A nanobody against ribonuclease H from Idiomarina loihiensis

The target is ribonuclease H from Idiomarina loihiensis, and the binder is a nanobody, a single antibody domain. Residues are numbered sequentially along each chain, not by an antibody scheme. All structures and binding outcomes here come from computation, and none has been measured.

Target sequence: MSNSKTVHLYTDGSCLGNPGPGGYGAVLEYGKHHKELSQGYRLTTNNRMEMLATIAGLRELKRSCHVILTTDSQYVKQGVEQWMHRWKQNGWRTSARKAVKNKDLWQQLDEEVNRHKVEWKWIKGHSGHKQNERCDELARDAATREPMLEDEGFGGE

Starting nanobody: EVQLVESGGGQVETGGSLRLSCQASGSTSGINFMAWFRQRPGKEREFVATIFISDGSTTYGSSVKGRFTISRDNAKSTVYLQMNSLKPEDTAVYYCYAIRDRTVSWGQGTQVTVSS

A model of the two together, with the target as the first chain:
């Protein structure tokens, strides 16, 4: 597949109570192709669901792609643009010598982002963007229905 | 469509115990899970515990894990919250919560006051 073709990935996460039951939604669009992903988790956080939406969406792509990734998650954006650079150099530790929060997912996200040419598009939450509204709907639905998974890397805070 | 009624709230001293009940009525078939949330004075509503109807598995918020136990009556659409080793910071309005077919239902809440 040439890099002239662009995949659009839209993501959102939802969590009841935060921490609590949650889910993620993602929409992939490529030409006329449209694919939706979602998954519920029994105990998790909103930030973890936002990260998993991105990870799952990128992981669905079997070859390296040019991906335009649209999200309203400032947490994901700041991690990718600023924090991960520092963490990768210092062994994924805070100044208090504790592991970085959500390290398991940041490492997975780093792996998936490096498989693709990712262009990030930040949007403001509740902006009326149609594909992100669909992702919110998918995430909320997944947070309320079986089957749900365990978020194995979440320590219960 | 689903109506939730909490009971069992009241005043108790630090270190004491209370048992909350939540009875679901109306269209209760199809409820996916039931949960307890609480709202402490001046705070946002926070997650306490949930029980999944399909397999009976439970999850707990970190501030109550080991002290609170959620359970369900097999014969009724009723869940319980056993609260042990209560602390003043557990003072809150406790709300029952259920989801049926993507529709969220909240109870009216029951007050728990833990005196020092």
């Amino acid at each position: 597949m040439s890099n002239s073709k662009t995949v659009h990935l839209y993501t959102d996460g939802s969590c009841l109570g935060n921490p609590g039951p949650g889910g993620y939604g993602a929409v992939l669009e490529y030409g006329k192709h449209h694919k939706e992903l979602s998954q519920g988790y029994r105990l998790t956080t909103n930030n973890r669901m936002e990260m998993l939406a991105t990870i799952a969406g990128l992981r669905e792509l079997k070859r390296s792609c040019h991906v335009i990734l649209t999200t309203d998650s400032q947490y994901v954006k700041q991690g990718v643009e600023q924090w991960m650079h520092r963490w990768k150099q210092n062994g994924w530790r805070t100044s208090a010598r504790k592991a970085v929060k959500n390290k398991d997912l940041w490492q997975q996200l780093d792996e998936e982002v490096n498989r693709h040419k990712v262009e990030w598009k930040w949007i403001k939450g509740h902006s009326g963007h149609k594909q992100n509204e669909r992702c919110d709907e998918l995430a909320r639905d997944a947070a309320t229905r079986e089957p749900m998974l365990e978020d194995e890397g979440f320590g219960g805070e | 469509e689903v109506q939730l009624v909490e009971s069992g709230g009241g005043q108790v001293e630090t270190g004491g115990s209370l048992r909350l009940s939540c009875q679901a009525s109306g269209s209760t078939s199809g409820i996916n899970f039931m949960a307890w949330f609480r709202q402490r004075p001046g705070k946002e509503r926070e997650f306490v515990a949930t029980i999944f109807i399909s397999d009976g598995s439970t999850t707990y918020g970190s501030s109550v894990k080991g002290r609170f136990t959620i359970s369900r009556d097999n014969a009724k659409s009723t869940v319980y919250l056993q609260m042990n080793s209560l602390k003043p910071e557990d003072t809150a309005v406790y709300y029952c919560y259920a989801i049926r077919d993507r529709t969220v239902s909240w109870g009216q809440g029951t007050q728990v006051t833990v005196s020092s």

The starting design meets a surface made mostly of loops. Its framework residues Phe37 and Phe47 cover target residues Leu16, Gly17, Pro19 to Pro21 and Leu43. In CDR1, Phe33 lies against the target's Leu16, Pro21 and Thr144. CDR2 gathers around target Arg42, with Phe52 and Thr59 packing against it, Asp55 forming a salt bridge and Ser57 a hydrogen bond. From CDR3, Tyr97 rests on target Leu16, Ile99 rests on Thr144, and Arg102 pairs with Asp141. Each mutant is made from the baseline, the best design so far, and compared with it.

The first mutant changes asparagine 32 to arginine and is a poorer predicted binder. Asn32, in CDR1, only grazes target Thr144. With arginine there, no reliable pose emerges, so there are no new contacts to explain the loss. The starting design remains the baseline.

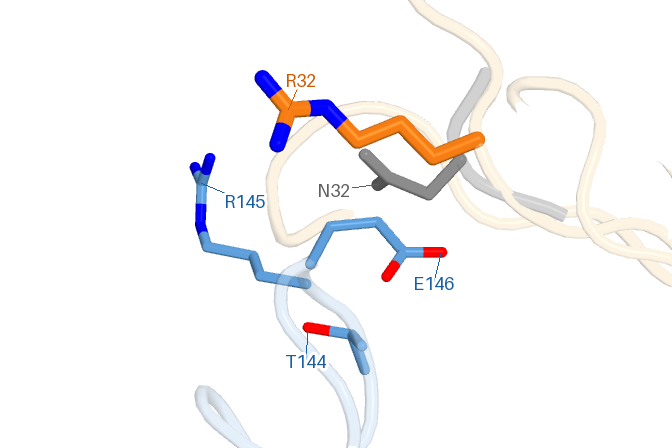
Asparagine 32 to arginine, laid onto the starting pose near target Thr144, Arg145 and Glu146, with the old side chain gray, the new one orange and target residues blue. The close-ups each come from a single predicted structure, whose polar contacts are dashed; only those that persist from model to model count as bonds in the text.

Changing phenylalanine 33 to tyrosine, isoleucine 99 to valine and threonine 103 to serine is computed to be favorable. Tyr33 keeps the contact with target Pro21, trades Leu16 and Thr144 for Met148, and hydrogen-bonds to the backbone of Ala143, as its added hydroxyl allows. Val99 still rests on Thr144, and position 103 makes no lasting contact before or after. The binder's Asn32 also gains a hydrogen bond to the Thr144 backbone. The new bonds may help, but no single mutation can be credited. All three enter the baseline.

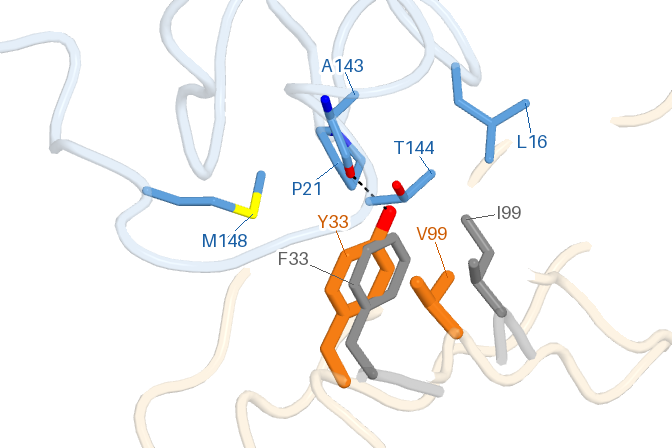
Phenylalanine 33 to tyrosine and isoleucine 99 to valine, with target Leu16, Pro21, Ala143, Thr144 and Met148.

With aspartate 55 to serine, the modelled interaction gets much stronger. This CDR2 position gives up its salt bridge to target Arg42 and hydrogen-bonds to Glu146 instead. The binder's Phe52 gains packing on Thr144 and Arg145, while Tyr33 leaves Pro21, Ala143 and Met148 for Thr144. A plausible reading is that a neutral hydroxyl can approach Glu146 where a carboxylate would be repelled, letting the binder settle against this stretch of the target. Ser55 is carried forward.

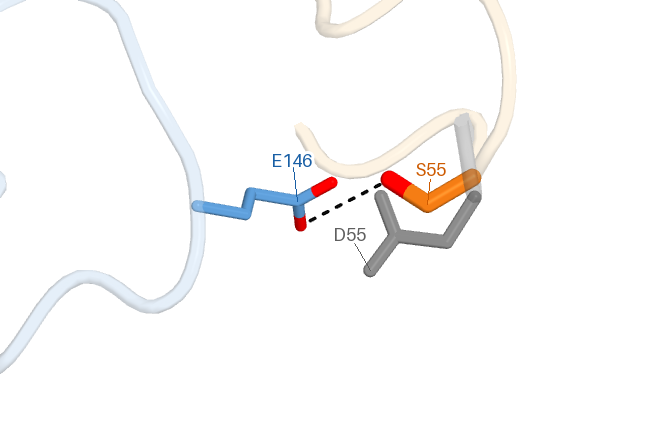
Aspartate 55 to serine beside target Glu146, with the old binder laid onto the new pose.

Mutating phenylalanine 52 to arginine is predicted to destabilize the complex severely. The baseline's ring lies across target Thr144, Arg145, Glu146 and Met148, whereas the mutant has no dependable pose. A flexible, charged chain is probably a poor substitute for that broad nonpolar face.

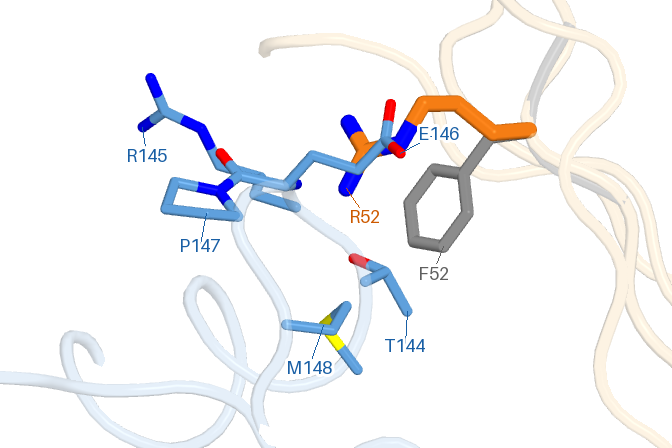
Phenylalanine 52 to arginine, laid onto the baseline pose by target residues Thr144 to Met148.

Serine 57 to lysine gives a far poorer predicted binder. Ser57 hydrogen-bonds to target Arg42, and the lysine mutant cannot be placed with confidence. Lysine cannot accept a hydrogen bond from arginine and would bring a like charge near it, either of which could matter.

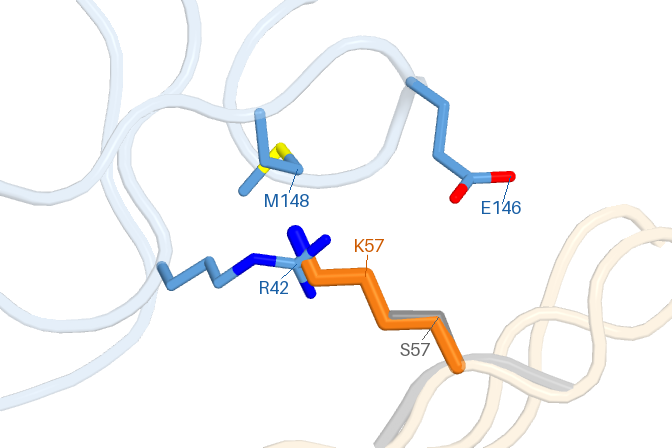
Serine 57 to lysine, laid onto the baseline pose near target Arg42, Glu146 and Met148.

A mutant combining asparagine 32 to phenylalanine, tyrosine 33 to valine and valine 99 to asparagine is far inferior by the score. All three original residues engage target Thr144. Phe32 exchanges the backbone hydrogen bond for packing on Arg145, while Val33 and Asn99 only brush the threonine. The loosened hold on Thr144 is a likely cause, though the blame cannot be divided.

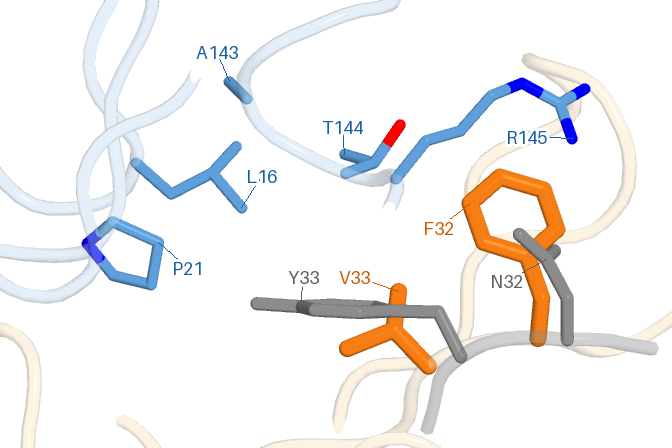
Tyrosine 33 to valine and asparagine 32 to phenylalanine, with target Pro21, Ala143, Thr144 and Arg145.

Threonine 59 to serine is computed to be strongly unfavorable. Thr59 packs against target Arg42, and without its methyl group the design has no convincing pose. Because serine keeps the hydroxyl, the result suggests that the branched shape matters here.

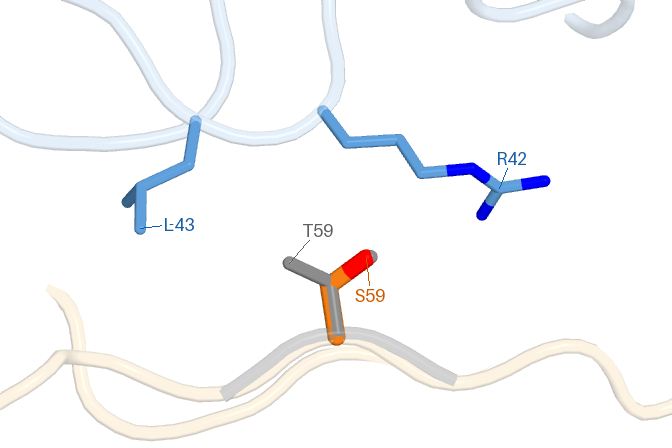
Threonine 59 to serine, laid onto the baseline pose beside target Arg42 and Leu43.

On changing tyrosine 97 to histidine, the modelled interaction gets weaker. Tyr97 packs on target Leu16, but the smaller, more polar His97 merely skims Gly17. The binder's Phe37 also slips from Leu16 to Gly17, Phe47 loses Pro21, and Tyr33 moves from Thr144 to Pro21. Asn32 gains packing on Thr144, apparently too little to make up for uncovering the leucine.

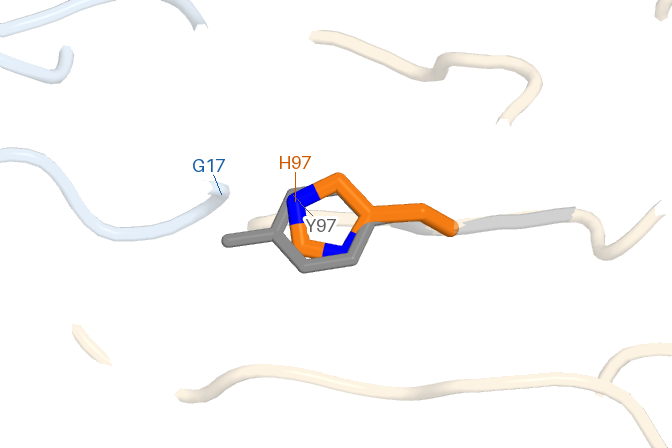
Tyrosine 97 to histidine near target Gly17, with the old binder laid onto the new pose.

Together, serine 55 to phenylalanine, serine 57 to tryptophan and threonine 59 to asparagine are predicted to destabilize the complex greatly. The original residues supply hydrogen bonds to target Glu146 and Arg42, and packing on Arg42. No trustworthy pose remains. Two large rings may crowd a site suited to small polar groups, but their effect cannot be separated from the loss of Thr59.

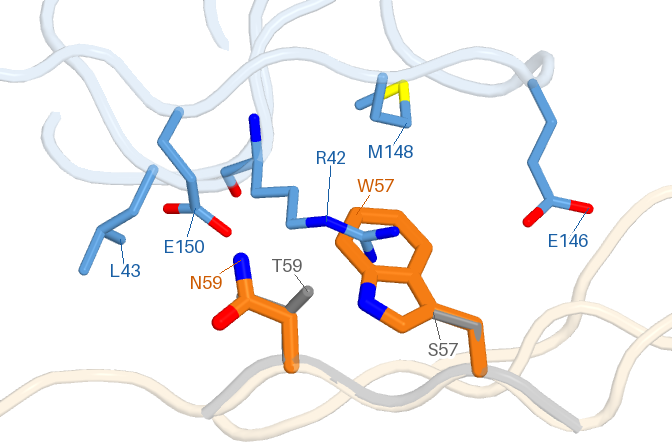
Serine 57 to tryptophan and threonine 59 to asparagine, laid onto the baseline pose near target Arg42, Leu43, Glu146 and Met148.

The mutant with threonine 58 to glycine is a much poorer predicted binder. Thr58 hardly reaches target Arg42, so direct contact does not explain why the pose becomes uncertain. Glycine may loosen the backbone that positions the binder's Ser57 and Thr59.

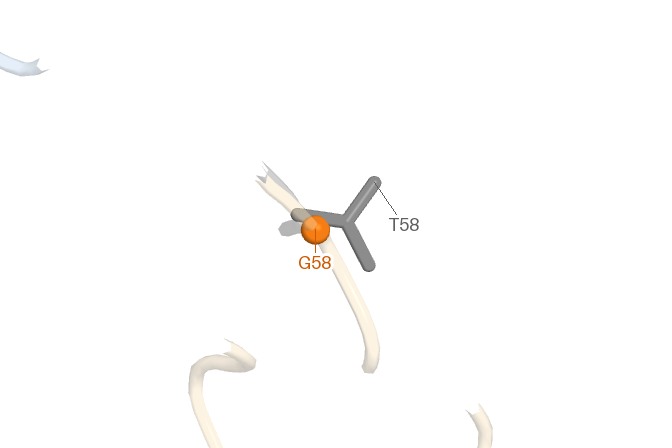
Threonine 58 to glycine, laid onto the baseline pose, with no target residue close enough to be drawn.

Combining asparagine 32 to lysine, tyrosine 33 to histidine and threonine 58 to tryptophan is computed to be highly unfavorable. Lys32 loses the hydrogen bond to the backbone of target Thr144 and scarcely meets that residue, while His33 still packs on it. Trp58 adds a hydrogen bond from its backbone to Arg42, and the binder's Arg102 is no longer near the like charge of Arg145. These mixed changes do not readily explain so large a loss.

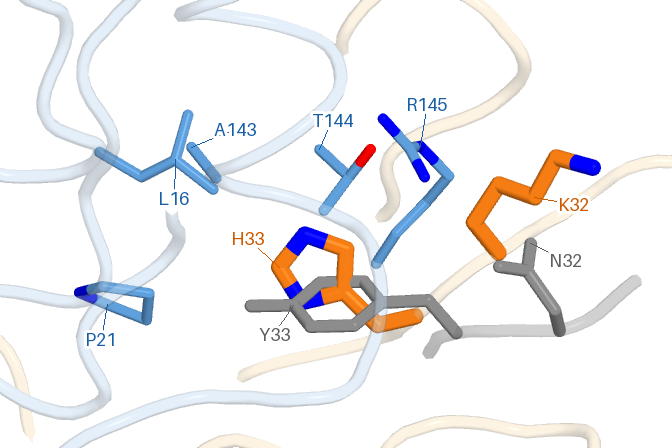
Tyrosine 33 to histidine and asparagine 32 to lysine, with target Pro21, Ala143, Thr144 and Arg145.

With phenylalanine 52 to leucine, serine 57 to arginine and tyrosine 97 to tryptophan, the modelled interaction gets far weaker. The mutations disturb the ring covering target Thr144 and its neighbors, the hydrogen bond to Arg42 and the packing on Leu16. No credible pose results. Arg57 may repeat the difficulty of lysine there, but this mutant cannot show that.

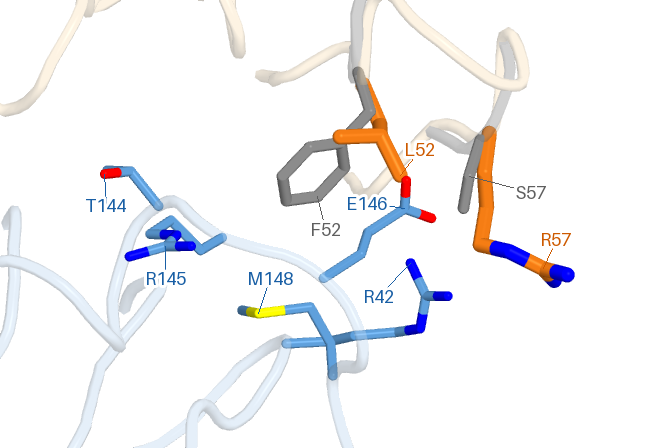
Phenylalanine 52 to leucine and serine 57 to arginine, laid onto the baseline pose near target Arg42, Thr144, Arg145, Glu146 and Met148.

Serine 57 to valine is greatly inferior by the score. Valine cannot make serine's hydrogen bond and has only glancing contact with target Arg42. Since it is uncharged and fairly small, charge and length alone cannot account for the losses at this position. The missing hydroxyl is the likelier common cause.

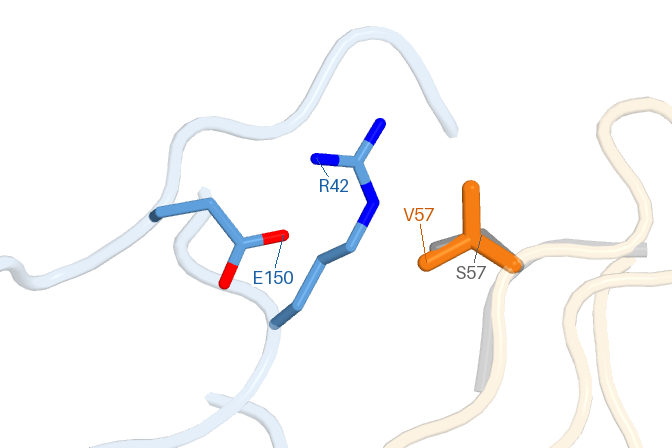
Serine 57 to valine near target Arg42 and Glu150, with the old binder laid onto the new pose.

Changing tyrosine 33 to lysine makes a far poorer predicted binder. Tyr33 leans on target Thr144, and the lysine mutant finds no assured pose. A charged, mobile chain presumably fits poorly where a flat ring lay against the target.

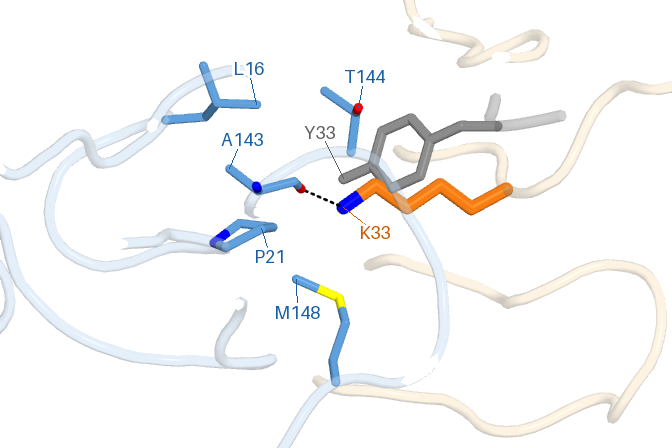
Tyrosine 33 to lysine, with target Leu16, Pro21, Ala143, Thr144 and Met148.

Threonine 59 to alanine is predicted to destabilize the complex sharply. The residue that packed on target Arg42 is cut back to a methyl group, and the pose is again unresolved. Alanine and serine both lack threonine's branch, which supports the inference that its bulk is needed.

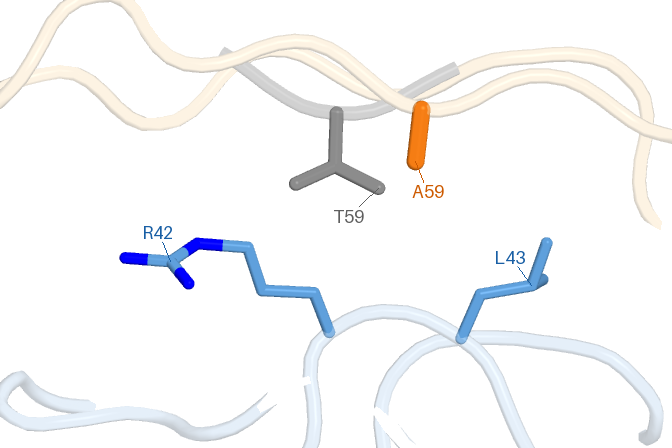
Threonine 59 to alanine, beside target Arg42 and Leu43.

Asparagine 32 to arginine, made this time on the current baseline, is computed to be favorable. Arg32 keeps the hydrogen bond to the backbone of target Thr144, adds another to that residue and forms a salt bridge with Asp141. It also packs against Arg145, despite their like charges. The same mutation was unfavorable in the starting design, where position 32 was only in passing contact. The intervening mutations seem to have placed it where arginine's reach is useful, and Arg32 is kept.

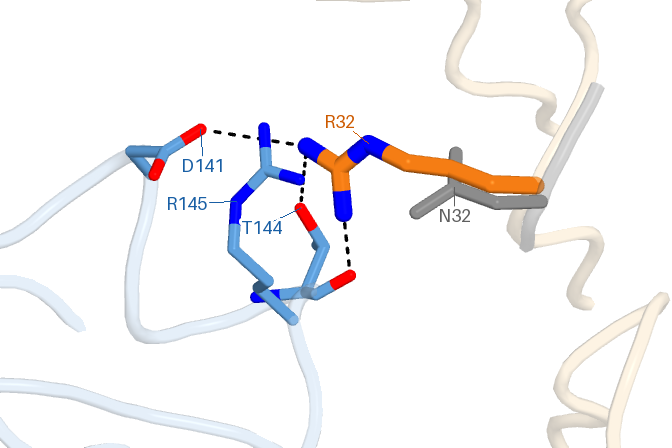
Asparagine 32 to arginine, with target Asp141, Thr144 and Arg145.

This mutant is the best design overall and a far better predicted binder than the start, with a confidently modelled interface. It carries Arg32, Tyr33, Ser55, Val99 and Ser103.

Final nanobody: EVQLVESGGGQVETGGSLRLSCQASGSTSGIRYMAWFRQRPGKEREFVATIFISSGSTTYGSSVKGRFTISRDNAKSTVYLQMNSLKPEDTAVYYCYAVRDRSVSWGQGTQVTVSS

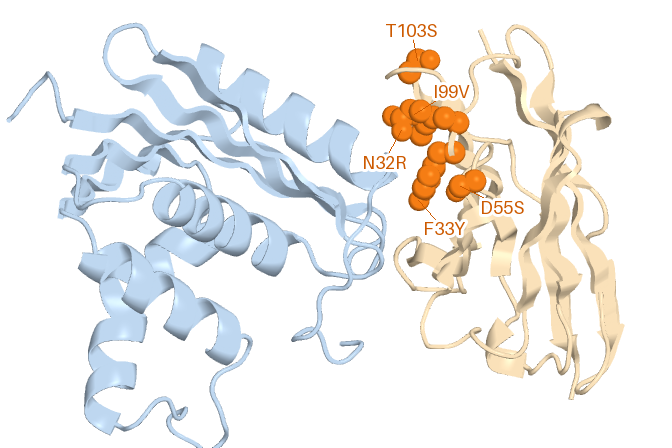
The final complex, with the target pale blue, the binder pale orange and the side chains that differ from the start as orange spheres.

The predictions favor a binder that holds three parts of this target. Along the stretch from Asp141 to Met148, they favor aromatic rings at binder positions 33 and 52, with Val99 also packing on Thr144, and a neutral hydroxyl at 55 for Glu146. Arginine at 32 can reach Asp141, but helps only in the improved background. At target Arg42, they favor a small hydrogen-bonding serine at 57 and a branched threonine at 59, with Thr58 retained between them. Over Leu16, Gly20, Pro21 and Leu43, the preferred cover is aromatic, from Tyr97 and the framework's Phe37 and Phe47, although those two were never varied.

The predictions disfavor long positive side chains at binder positions 33, 52 and 57, aspartate at 55, loss of the hydroxyl at 57, glycine at 58, a smaller residue at 59 and histidine at 97. A charged residue is best judged by its whole neighborhood, since the largest predicted gain here comes with giving up a salt bridge.